Biochemist: What does the starting design look like, and how does it sit? It is a 76-residue minibinder against an archaeal phage tail fibre protein N-terminal domain-containing protein.

The target sequence, possibly just one domain: MLTNWLLNKIRDCIVDPDATIDSQPTHMSFGTGGIPPSGDETELQTEVVRKVIDRTDSTADKSIVYYCTLDTTEGNTTLREFGVHDQSSGGNLHLRETFPVPYTKTSDVETRMIVVVTIESVTE

The starting binder: RRPLRLRIRLKAEIGMFPAGSPKRLDEEAEKLRKKVEELEDEDDEDVVIDIEKDEDGGEVYKARLIFQSVQDLRIN

Predicted complex (target, then binder):
Amino acid sequence: MLTNWLLNKIRDCIVDPDATIDSQPTHMSFGTGGIPPSGDETELQTEVVRKVIDRTDSTADKSIVYYCTLDTTEGNTTLREFGVHDQSSGGNLHLRETFPVPYTKTSDVETRMIVVVTIESVTE
Amino acid sequence: RRPLRLRIRLKAEIGMFPAGSPKRLDEEAEKLRKKVEELEDEDDEDVVIDIEKDEDGGEVYKARLIFQSVQDLRIN
């Protein structure tokens, strides 16, 4: 779920020629908090790891793709949430989502996260 | 009078791979994009858990969750 902060920035850029977002997604976070997204989050409920995004791809039509990897030493717990941020600590939260079921990571695996955000017009 | 409406789809795949598995991020992103293009209906909260075995007798574990959420943005 994109945060209300980011949604308001997108709205502002559409209607105001001087508006900018001035926030680039650079890090993905993972956490153990299970509270459903409200949109008003500024951080994860319980962040346990934050990683540099391996790649951001904006060449796809109407879409942004984020890639992130947790190695065998990172995030070895039951993950329940993830987010995208504009810096290595604190910063602006672009999105937060909870997993539909808990994801238990162990030290014998890597975890690979792919996130696709697509923006479409609603026809009426 | 009708506001501009944008629909925002967030689709995510989180998967586990044995240590040292080759990174194939471009191929996996392409597969996810194709699944997003096919996903137009009410099957929002699909959970897929796969374990794959190598045809040559090695094990390749690929457990994954695939899920999405949808939001609408109204402007004006």
């Amino acid at each position: 779920m994109l945060t209300n902060w980011l949604l308001n920035k997108i709205r502002d850029c559409i209607v105001d020629p001087d508006a900018t977002i001035d926030s680039q997604p650079t890090h993905m976070s993972f956490g153990t908090g299970g509270i459903p997204p409200s949109g008003d989050e500024t951080e994860l409920q319980t962040e346990v790891v934050r990683k540099v995004i391996d790649r951001t791809d904006s060449t796809a039509d109407k879409s942004i793709v984020y890639y992130c990897t947790l190695d065998t030493t990172e995030g070895n717990t039951t993950l329940r949430e993830f987010g995208v941020h504009d810096q290595s600590s604190g910063g602006n939260l672009h999105l937060r989502e909870t997993f539909p079921v808990p994801y238990t990571k162990t030290s014998d695996v890597e975890t690979r996260m792919i996130v696709v955000v697509t923006i479409e017009s609603v026809t009426e | 009078r009708r506001p501009l409406r944008l629909r925002i789809r967030l689709k995510a795949e989180i998967g586990m791979f044995p240590a040292g598995s080759p990174k194939r991020l471009d191929e996996e992103a392409e597969k996810l994009r194709k699944k997003v293009e096919e996903l137009e209906d009410e099957d929002d909260e699909d959970v897929v858990i796969d374990i794959e075995k190598d045809e040559d007798g090695g094990e390749v574990y690929k457990a994954r969750l695939i899920f999405q959420s949808v939001q609408d943005l109204r402007i004006n």

Structural biologist: All the structures and binding effects we discuss are computed, not measured. The binder's first strand pairs with the target strand from Glu110 to Val122 through backbone hydrogen bonds. Binder Ile14 and Phe67 meet a hydrophobic patch around target Phe99, while the end of the binder's third strand lies against the target's N-terminal region. Each step changes the parent sequence, meaning the best design so far.

Biochemist: How does Gly15Val + Glu45Ala compare with the start in predicted affinity?

Structural biologist: It is predicted to outperform the start and becomes the parent sequence. Val15 keeps glycine's backbone pairing with target Arg112, loses a hydrogen bond to target Tyr103, and adds packing against target Arg112 and Ile114. Valine suits a strand better than flexible glycine, which may help. Binder position 45 makes no lasting contact either way, but I cannot separate the two changes. Elsewhere, binder Arg24 gains a salt bridge to target Asp108.

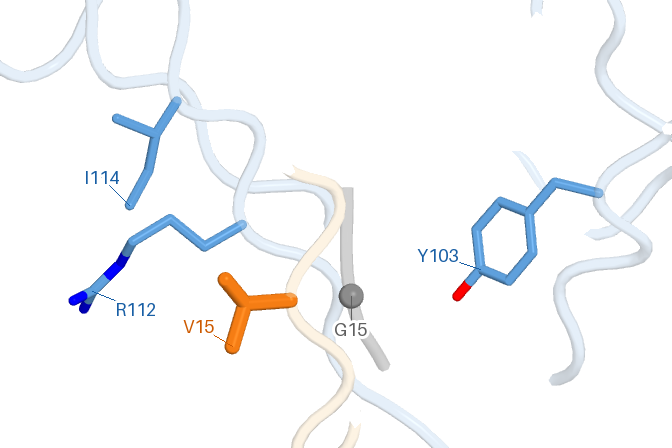
Gly15Val beside target Tyr103, Arg112 and Ile114, with the old residue gray, the new one orange and the target's residues blue. Only one of the repeated predictions is pictured each time, with dashes for its possible hydrogen bonds; the text follows the consensus of the predictions, so the two can differ.

Biochemist: Is Arg9His + Glu13Val predicted to be the better binder?

Structural biologist: No, it is predicted to be far worse. Both positions keep their backbone pairing, but His9 replaces arginine's salt bridge to target Glu120 with a hydrogen bond and packing. Binder Leu10 loses target Leu95 and Val115, and the bridge to target Asp108 disappears. Either change could be responsible.

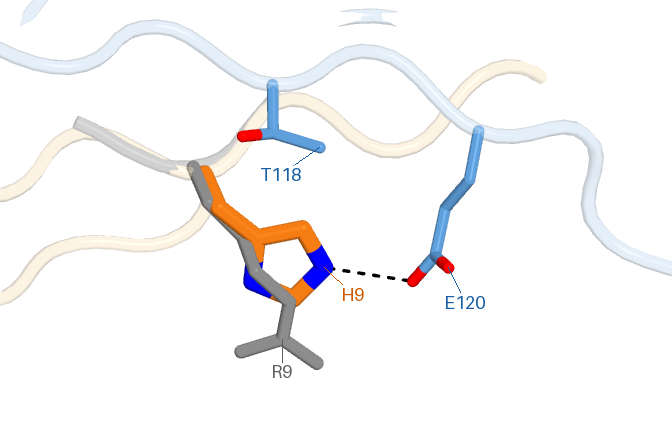
Arg9His with target Thr118 and Glu120.

Biochemist: Give me the computed verdict on Phe17Met + Leu65Ile + Phe67Met: tighter, looser or the same?

Structural biologist: Looser, by prediction. Met17 adds packing against target Glu110, Ile65 rests on target Pro100 and Tyr103 where leucine only grazed the surface, and Met67 adds target Glu97 and Met113 to phenylalanine's partners. Flexible methionines may replace rigid rings poorly despite their reach, and binder Ala19, Lys35 and Leu39 also lose contacts.

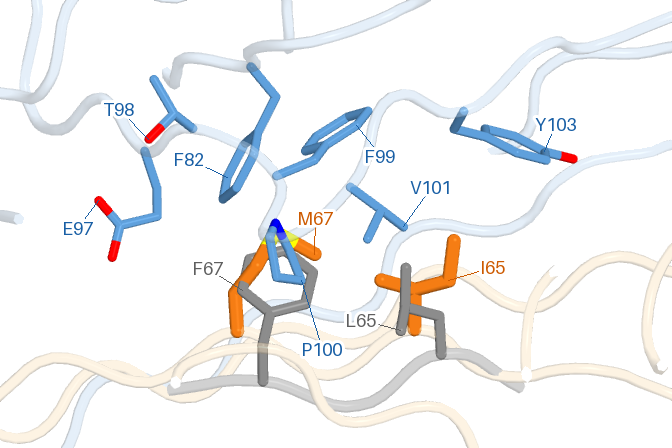
Phe67Met and Leu65Ile among target Phe82, Glu97, Phe99, Pro100 and Tyr103.

Biochemist: Does Ser21Asp + Ile51Val strengthen the binder's modelled hold?

Structural biologist: No, predicted binding stays roughly where it was, so the parent sequence stands. Binder position 21 is in a loop and 51 is in the second strand, and neither engages the target consistently before or after.

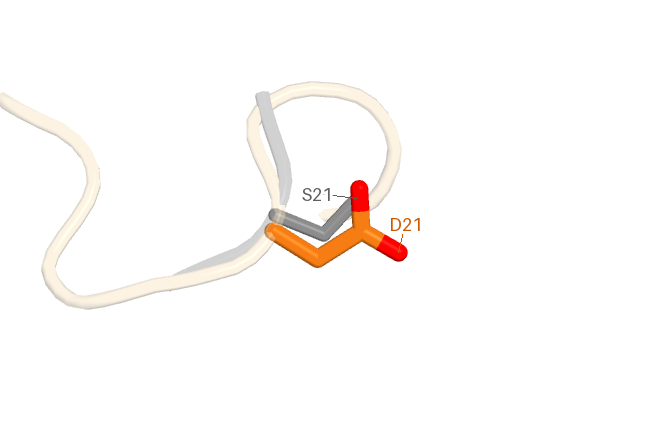
Ser21Asp, with no target residue near enough to draw.

Biochemist: How does Arg5Thr + Arg9His compare with the parent sequence?

Structural biologist: It matches closely in predicted affinity and is not kept. Thr5 pairs and packs with target Val122 as arginine does. His9 again trades the salt bridge to target Glu120 for a hydrogen bond and packing. Its tolerance here points to Glu13Val as the likelier cause of the earlier large drop.

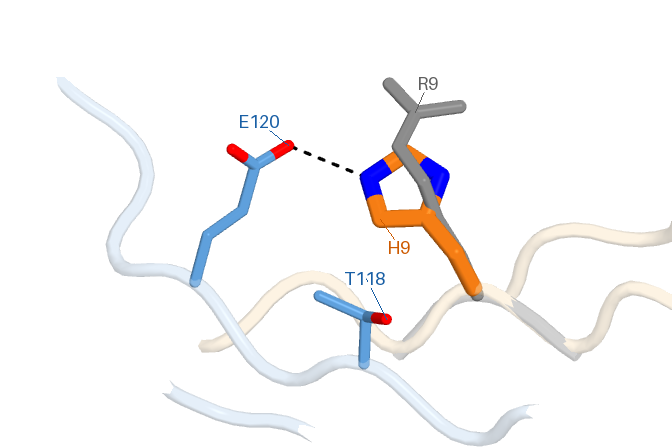
Arg9His next to target Thr118 and Glu120.

Biochemist: Is Gln71Trp + Leu73Ser expected to bind better?

Structural biologist: No, it is predicted to be comparable, and the parent sequence stays. On the third strand, Trp71 still lies against target Met1 and Leu2 but lacks glutamine's hydrogen bond to the latter's backbone. Small, polar Ser73 only brushes target Leu7, against which leucine packs. This end of the interface seems fairly forgiving.

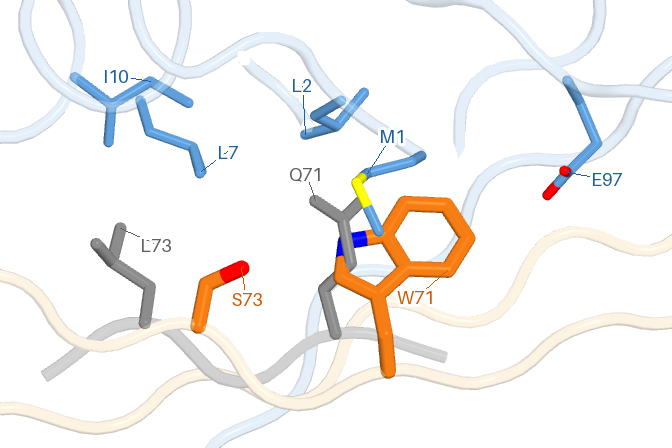
Gln71Trp and Leu73Ser near target Met1, Leu2, Leu7 and Ile10.

Biochemist: What is the prediction for Leu6Lys + Arg9Gln + Pro18Lys: tighter, looser or the same?

Structural biologist: Much looser in the model. Lys6 leaves leucine's hydrophobic partner, target Ile119, and hydrogen-bonds to target Ser121. Neutral Gln9 loses the salt bridge to target Glu120, while Lys18, like proline, hardly reaches the target. Binder Ile75 also loses target Arg11 and Ile14. Reduced hydrophobic packing is a plausible cause, though no change is isolated.

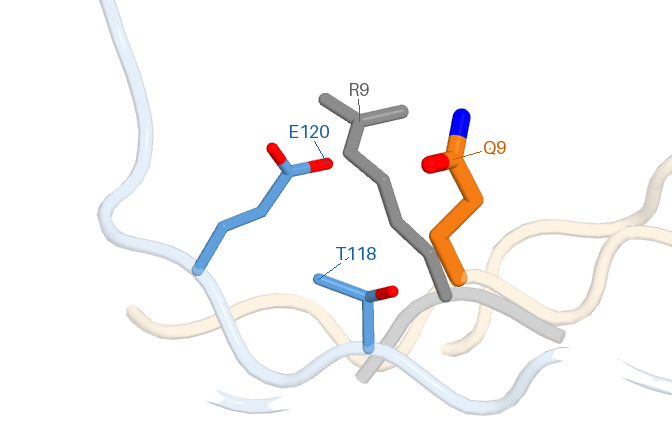
Arg9Gln with target Thr118 and Glu120.

Biochemist: Does Ile14Met + Ser69Trp strengthen predicted binding?

Structural biologist: No, the prediction stays about level, and neither is carried forward. Met14 keeps isoleucine's contacts with target Phe99, Tyr103 and Met113 and adds Thr111. Trp69 hydrogen-bonds to target Glu97 as serine does and also covers target Phe82. Binder Phe67 loses that same residue, so the larger ring may simply redistribute packing.

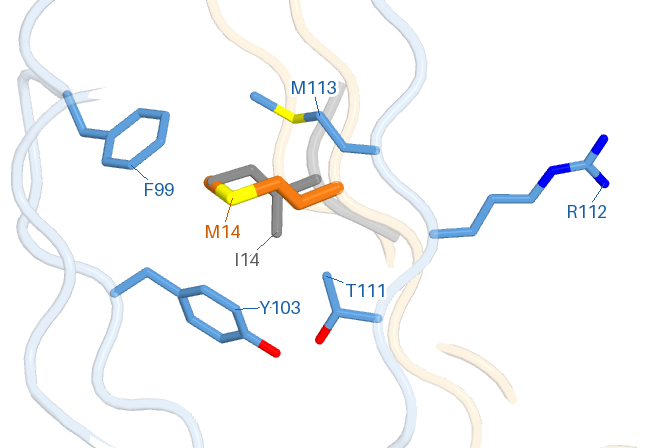
Ile14Met among target Phe99, Tyr103, Thr111 and Met113.

Biochemist: How does Leu10Ile + Pro22Ile + Lys23Asp compare in computed affinity?

Structural biologist: It is predicted to outperform the parent sequence and replaces it. Ile10 keeps leucine's contact with target Leu95 and exchanges target Val115 for Met1. Binder helix positions 22 and 23 have no persistent target contact in either version, and binder Arg9 loses its salt bridge. The contacts do not explain the gain, although isoleucine's preference for strands or an effect on the helix might.

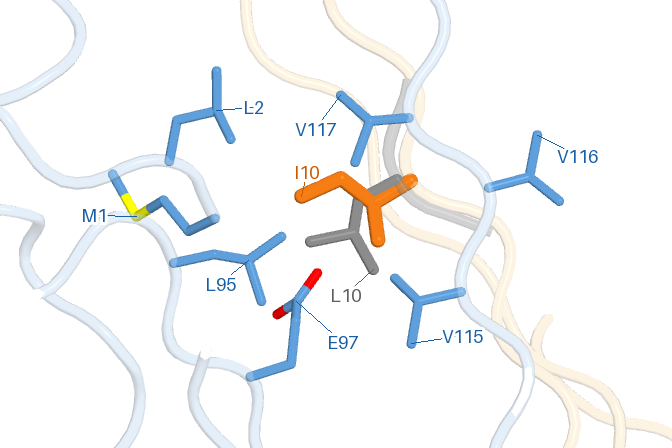
Leu10Ile surrounded by target Met1, Leu2, Leu95, Val115 and Val117.

Biochemist: Is Glu13Val + Ile14Leu predicted to improve on that new parent sequence?

Structural biologist: No, it is predicted to be far worse. Val13 keeps the backbone bond to target Ile114. Leu14, branched differently from isoleucine, loses target Phe99 and gains Thr111, while binder Val15 loses its packing. This is another large drop involving Glu13Val, though Leu14 may contribute.

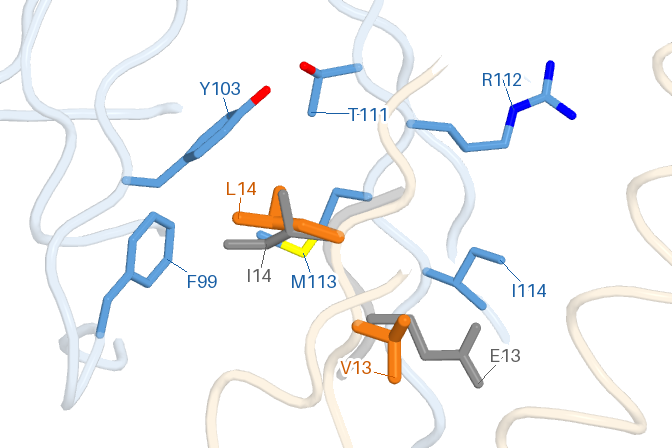
Ile14Leu and Glu13Val with target Phe99, Tyr103, Thr111, Met113 and Ile114.

Biochemist: And the modelled verdict on Ile8Val + Glu13Ala + Ala19Ser?

Structural biologist: Predicted binding is much looser. Val8 still touches target Leu2, and Ala13 still pairs with target Ile114. In the loop, Ser19 loses alanine's backbone bond and packing with target Asp108, and binder Val15 again loses its packing. Both the loop change and the removal of binder Glu13 are suspects.

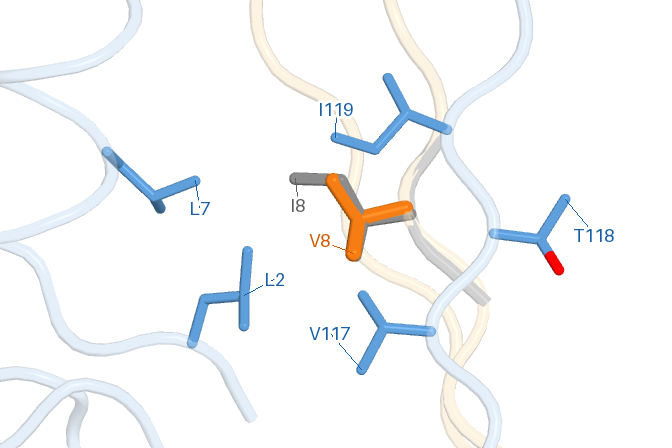
Ile8Val near target Leu2, Leu7, Val117 and Ile119.

Biochemist: Does Arg9Leu + Glu13Tyr + Val15Leu give a stronger computed grip?

Structural biologist: No, predicted binding gets far weaker. All three keep their backbone pairing, and Tyr13 adds packing against target Ile114 and Val116. However, Leu15 no longer packs against target Arg112, and neither does binder Phe17. Bulkier neighbours on this face of the strand may fit together poorly, or the missing glutamate may matter again.

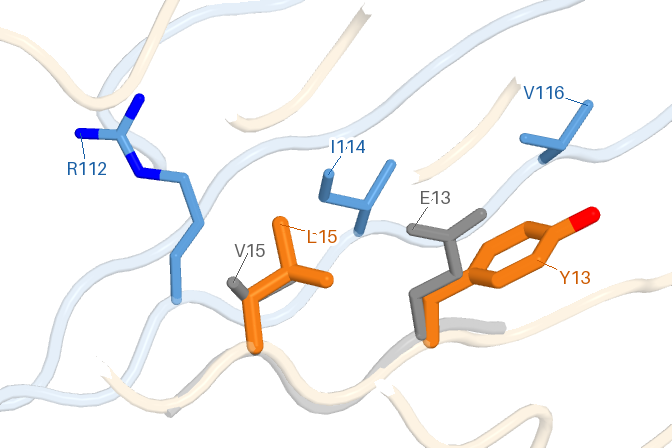
Val15Leu and Glu13Tyr beside target Arg112, Ile114 and Val116.

Biochemist: How does Leu6Tyr + Gln71Arg measure up against the parent sequence?

Structural biologist: It is a close match in predicted affinity and is not adopted. Tyr6 retains leucine's contact with target Ile119 and extends to target Ile14 and Ser121. Arg71 keeps the hydrogen bond to target Leu2, adds one to target Asn4, and shifts some packing to target Leu7. Larger side chains appear to fit here without clear benefit.

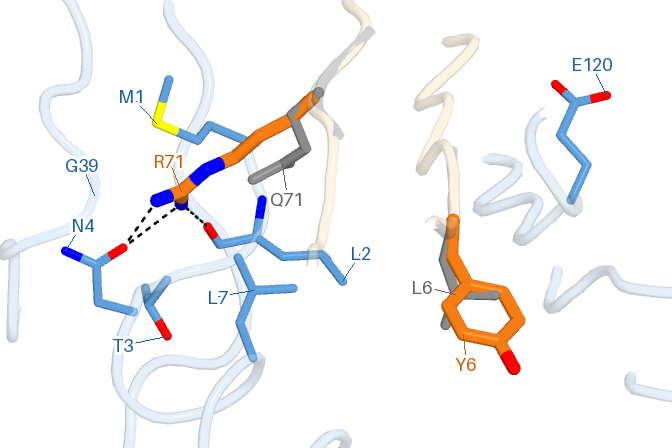
Gln71Arg and Leu6Tyr with target Met1, Leu2, Asn4, Leu7 and Glu120.

Biochemist: Is Arg5Ser + Met16Val + Phe17Asn predicted to be the better binder?

Structural biologist: No, the prediction is far worse. Ser5 preserves the contacts with target Val122, and Val16 keeps target Tyr103 while adding Val109. Asn17 holds the backbone bond but loses the ring's packing against target Glu110 and Arg112, and binder Val15 and Ala19 lose packing too. A small amide probably cannot cover those long target side chains as phenylalanine does, though the other changes may share the blame.

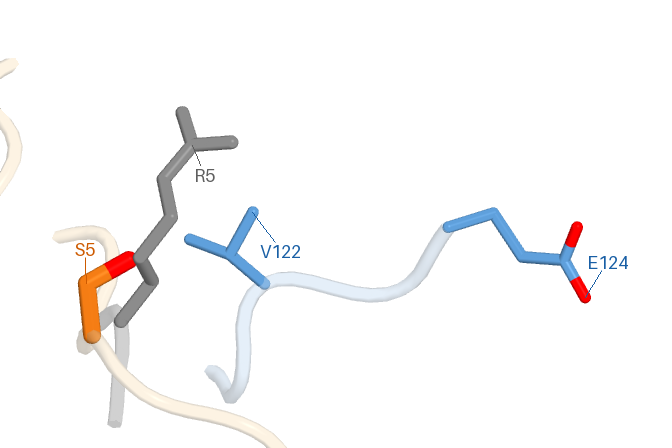
Arg5Ser beside target Val122 and Glu124.

Biochemist: Is Ile8His + Leu32Tyr modelled as tighter, looser or the same?

Structural biologist: It is modelled as much looser. His8 stays against target Leu2 and adds a hydrogen bond to its backbone. On the helix, Tyr32 keeps target Tyr103, loses Val101 and bonds to the backbone of target Thr104. Binder Leu6 and Val36 also lose hydrophobic contacts. The new hydrogen bonds may not repay the cost of placing polar groups in greasy surroundings.

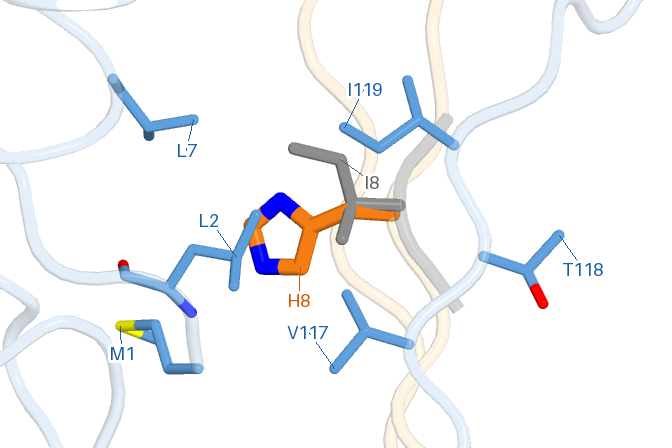
Ile8His among target Met1, Leu2, Leu7, Val117 and Ile119.

Biochemist: Does Arg2Gln + Gln71Ile + Ile75Val strengthen the predicted hold?

Structural biologist: No, computed binding gets weaker. Gln2 gives up arginine's faint contact with the target's C-terminus. Ile71 keeps target Met1 but loses both packing and hydrogen bonding with target Leu2, and the shorter Val75 no longer reaches target Arg11 and Ile14. These losses at the edge of the interface may add up.

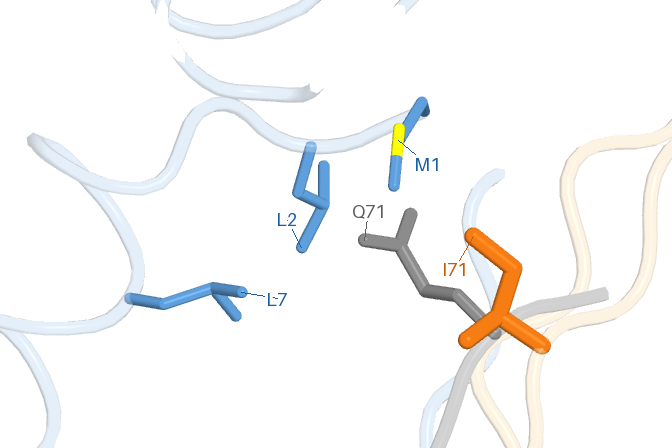
Gln71Ile near target Met1, Leu2 and Leu7.

Biochemist: How does Leu6Thr + Ile14Val + Phe17Ala compare in expected affinity?

Structural biologist: It is predicted to fall far short of the parent sequence. All three side chains shrink. Thr6 only skims target Ile119, and Ala17 keeps its backbone bond but loses packing against target Glu110 and Arg112. Val14 retains isoleucine's partners, so the other two changes look like the more probable causes.

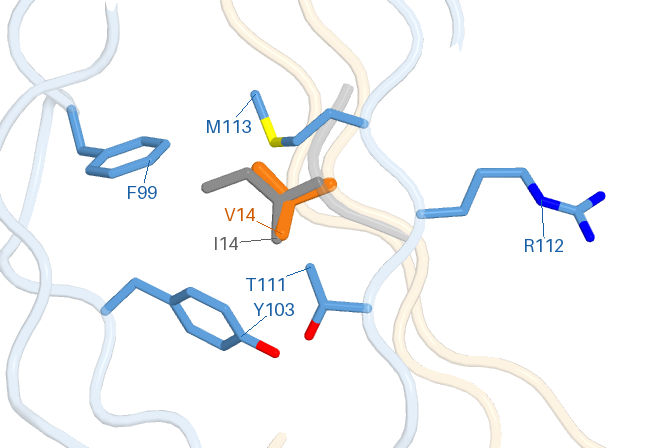
Ile14Val with target Phe99, Tyr103 and Met113.

Biochemist: Is Ile10Pro + Arg24Glu + Asp50Glu predicted to bind better?

Structural biologist: No, it is predicted to be worse. Pro10 makes only glancing contact with target Met1 and Leu95, and proline lacks the backbone amide hydrogen used in strand pairing. Glu24 turns the salt bridge with target Asp108 into a meeting of like charges. Either could hurt, while binder position 50 stays out of the interface.

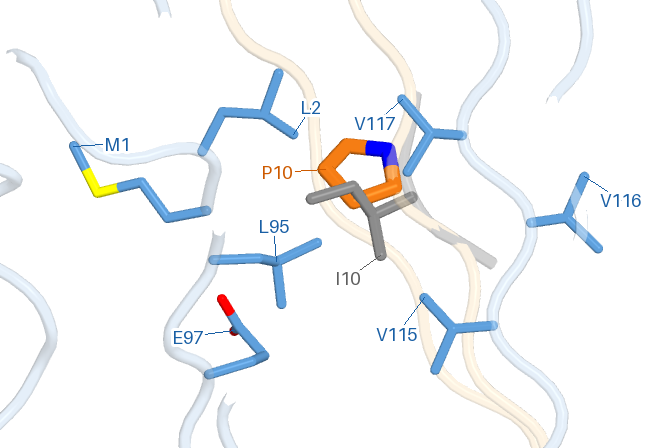
Ile10Pro among target Met1, Leu2, Leu95, Val116 and Val117.

Biochemist: Which design comes out best overall?

Structural biologist: The one carrying Gly15Val + Glu45Ala and Leu10Ile + Pro22Ile + Lys23Asp. It is predicted to bind far better than the start, with a confidently modelled interface.

Its sequence: RRPLRLRIRIKAEIVMFPAGSIDRLDEEAEKLRKKVEELEDEDDADVVIDIEKDEDGGEVYKARLIFQSVQDLRIN

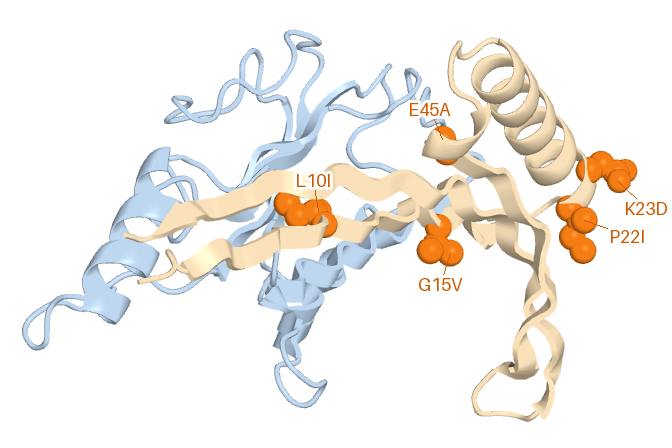
The whole final complex, with the target pale blue, the binder pale orange and the side chains that differ from the start as orange spheres.

Biochemist: So what does this target want from a binder?

Structural biologist: The predictions favor a long strand paired with target Glu110 to Val122 and supported by hydrophobic side chains. On the binder, that means Ile10 against target Met1 and Leu95, Ile14 against target Phe99, Tyr103 and Met113, and Val15 and Phe17 over target Arg112. Binder position 6 seems to need enough bulk to reach target Ile119, and position 8 a nonpolar side chain. Binder Glu13 is worth keeping: every variant replacing it fares far worse, although it never changes alone and its contacts do not show why.

Around that strand, the predictions favor binder Phe67 and Leu32 on the hydrophobic patch near target Phe99 and Val101, Ile75 reaching the target's N-terminal helix, and Ala19 and positively charged Arg24 beside target Asp108. Binder positions 5, 69 and 71 appear more tolerant. Since the changes come in groups, each assignment is an inference, but the predictions argue against proline in the pairing strand, small or polar replacements for its hydrophobic anchors, and negative charge facing target Asp108.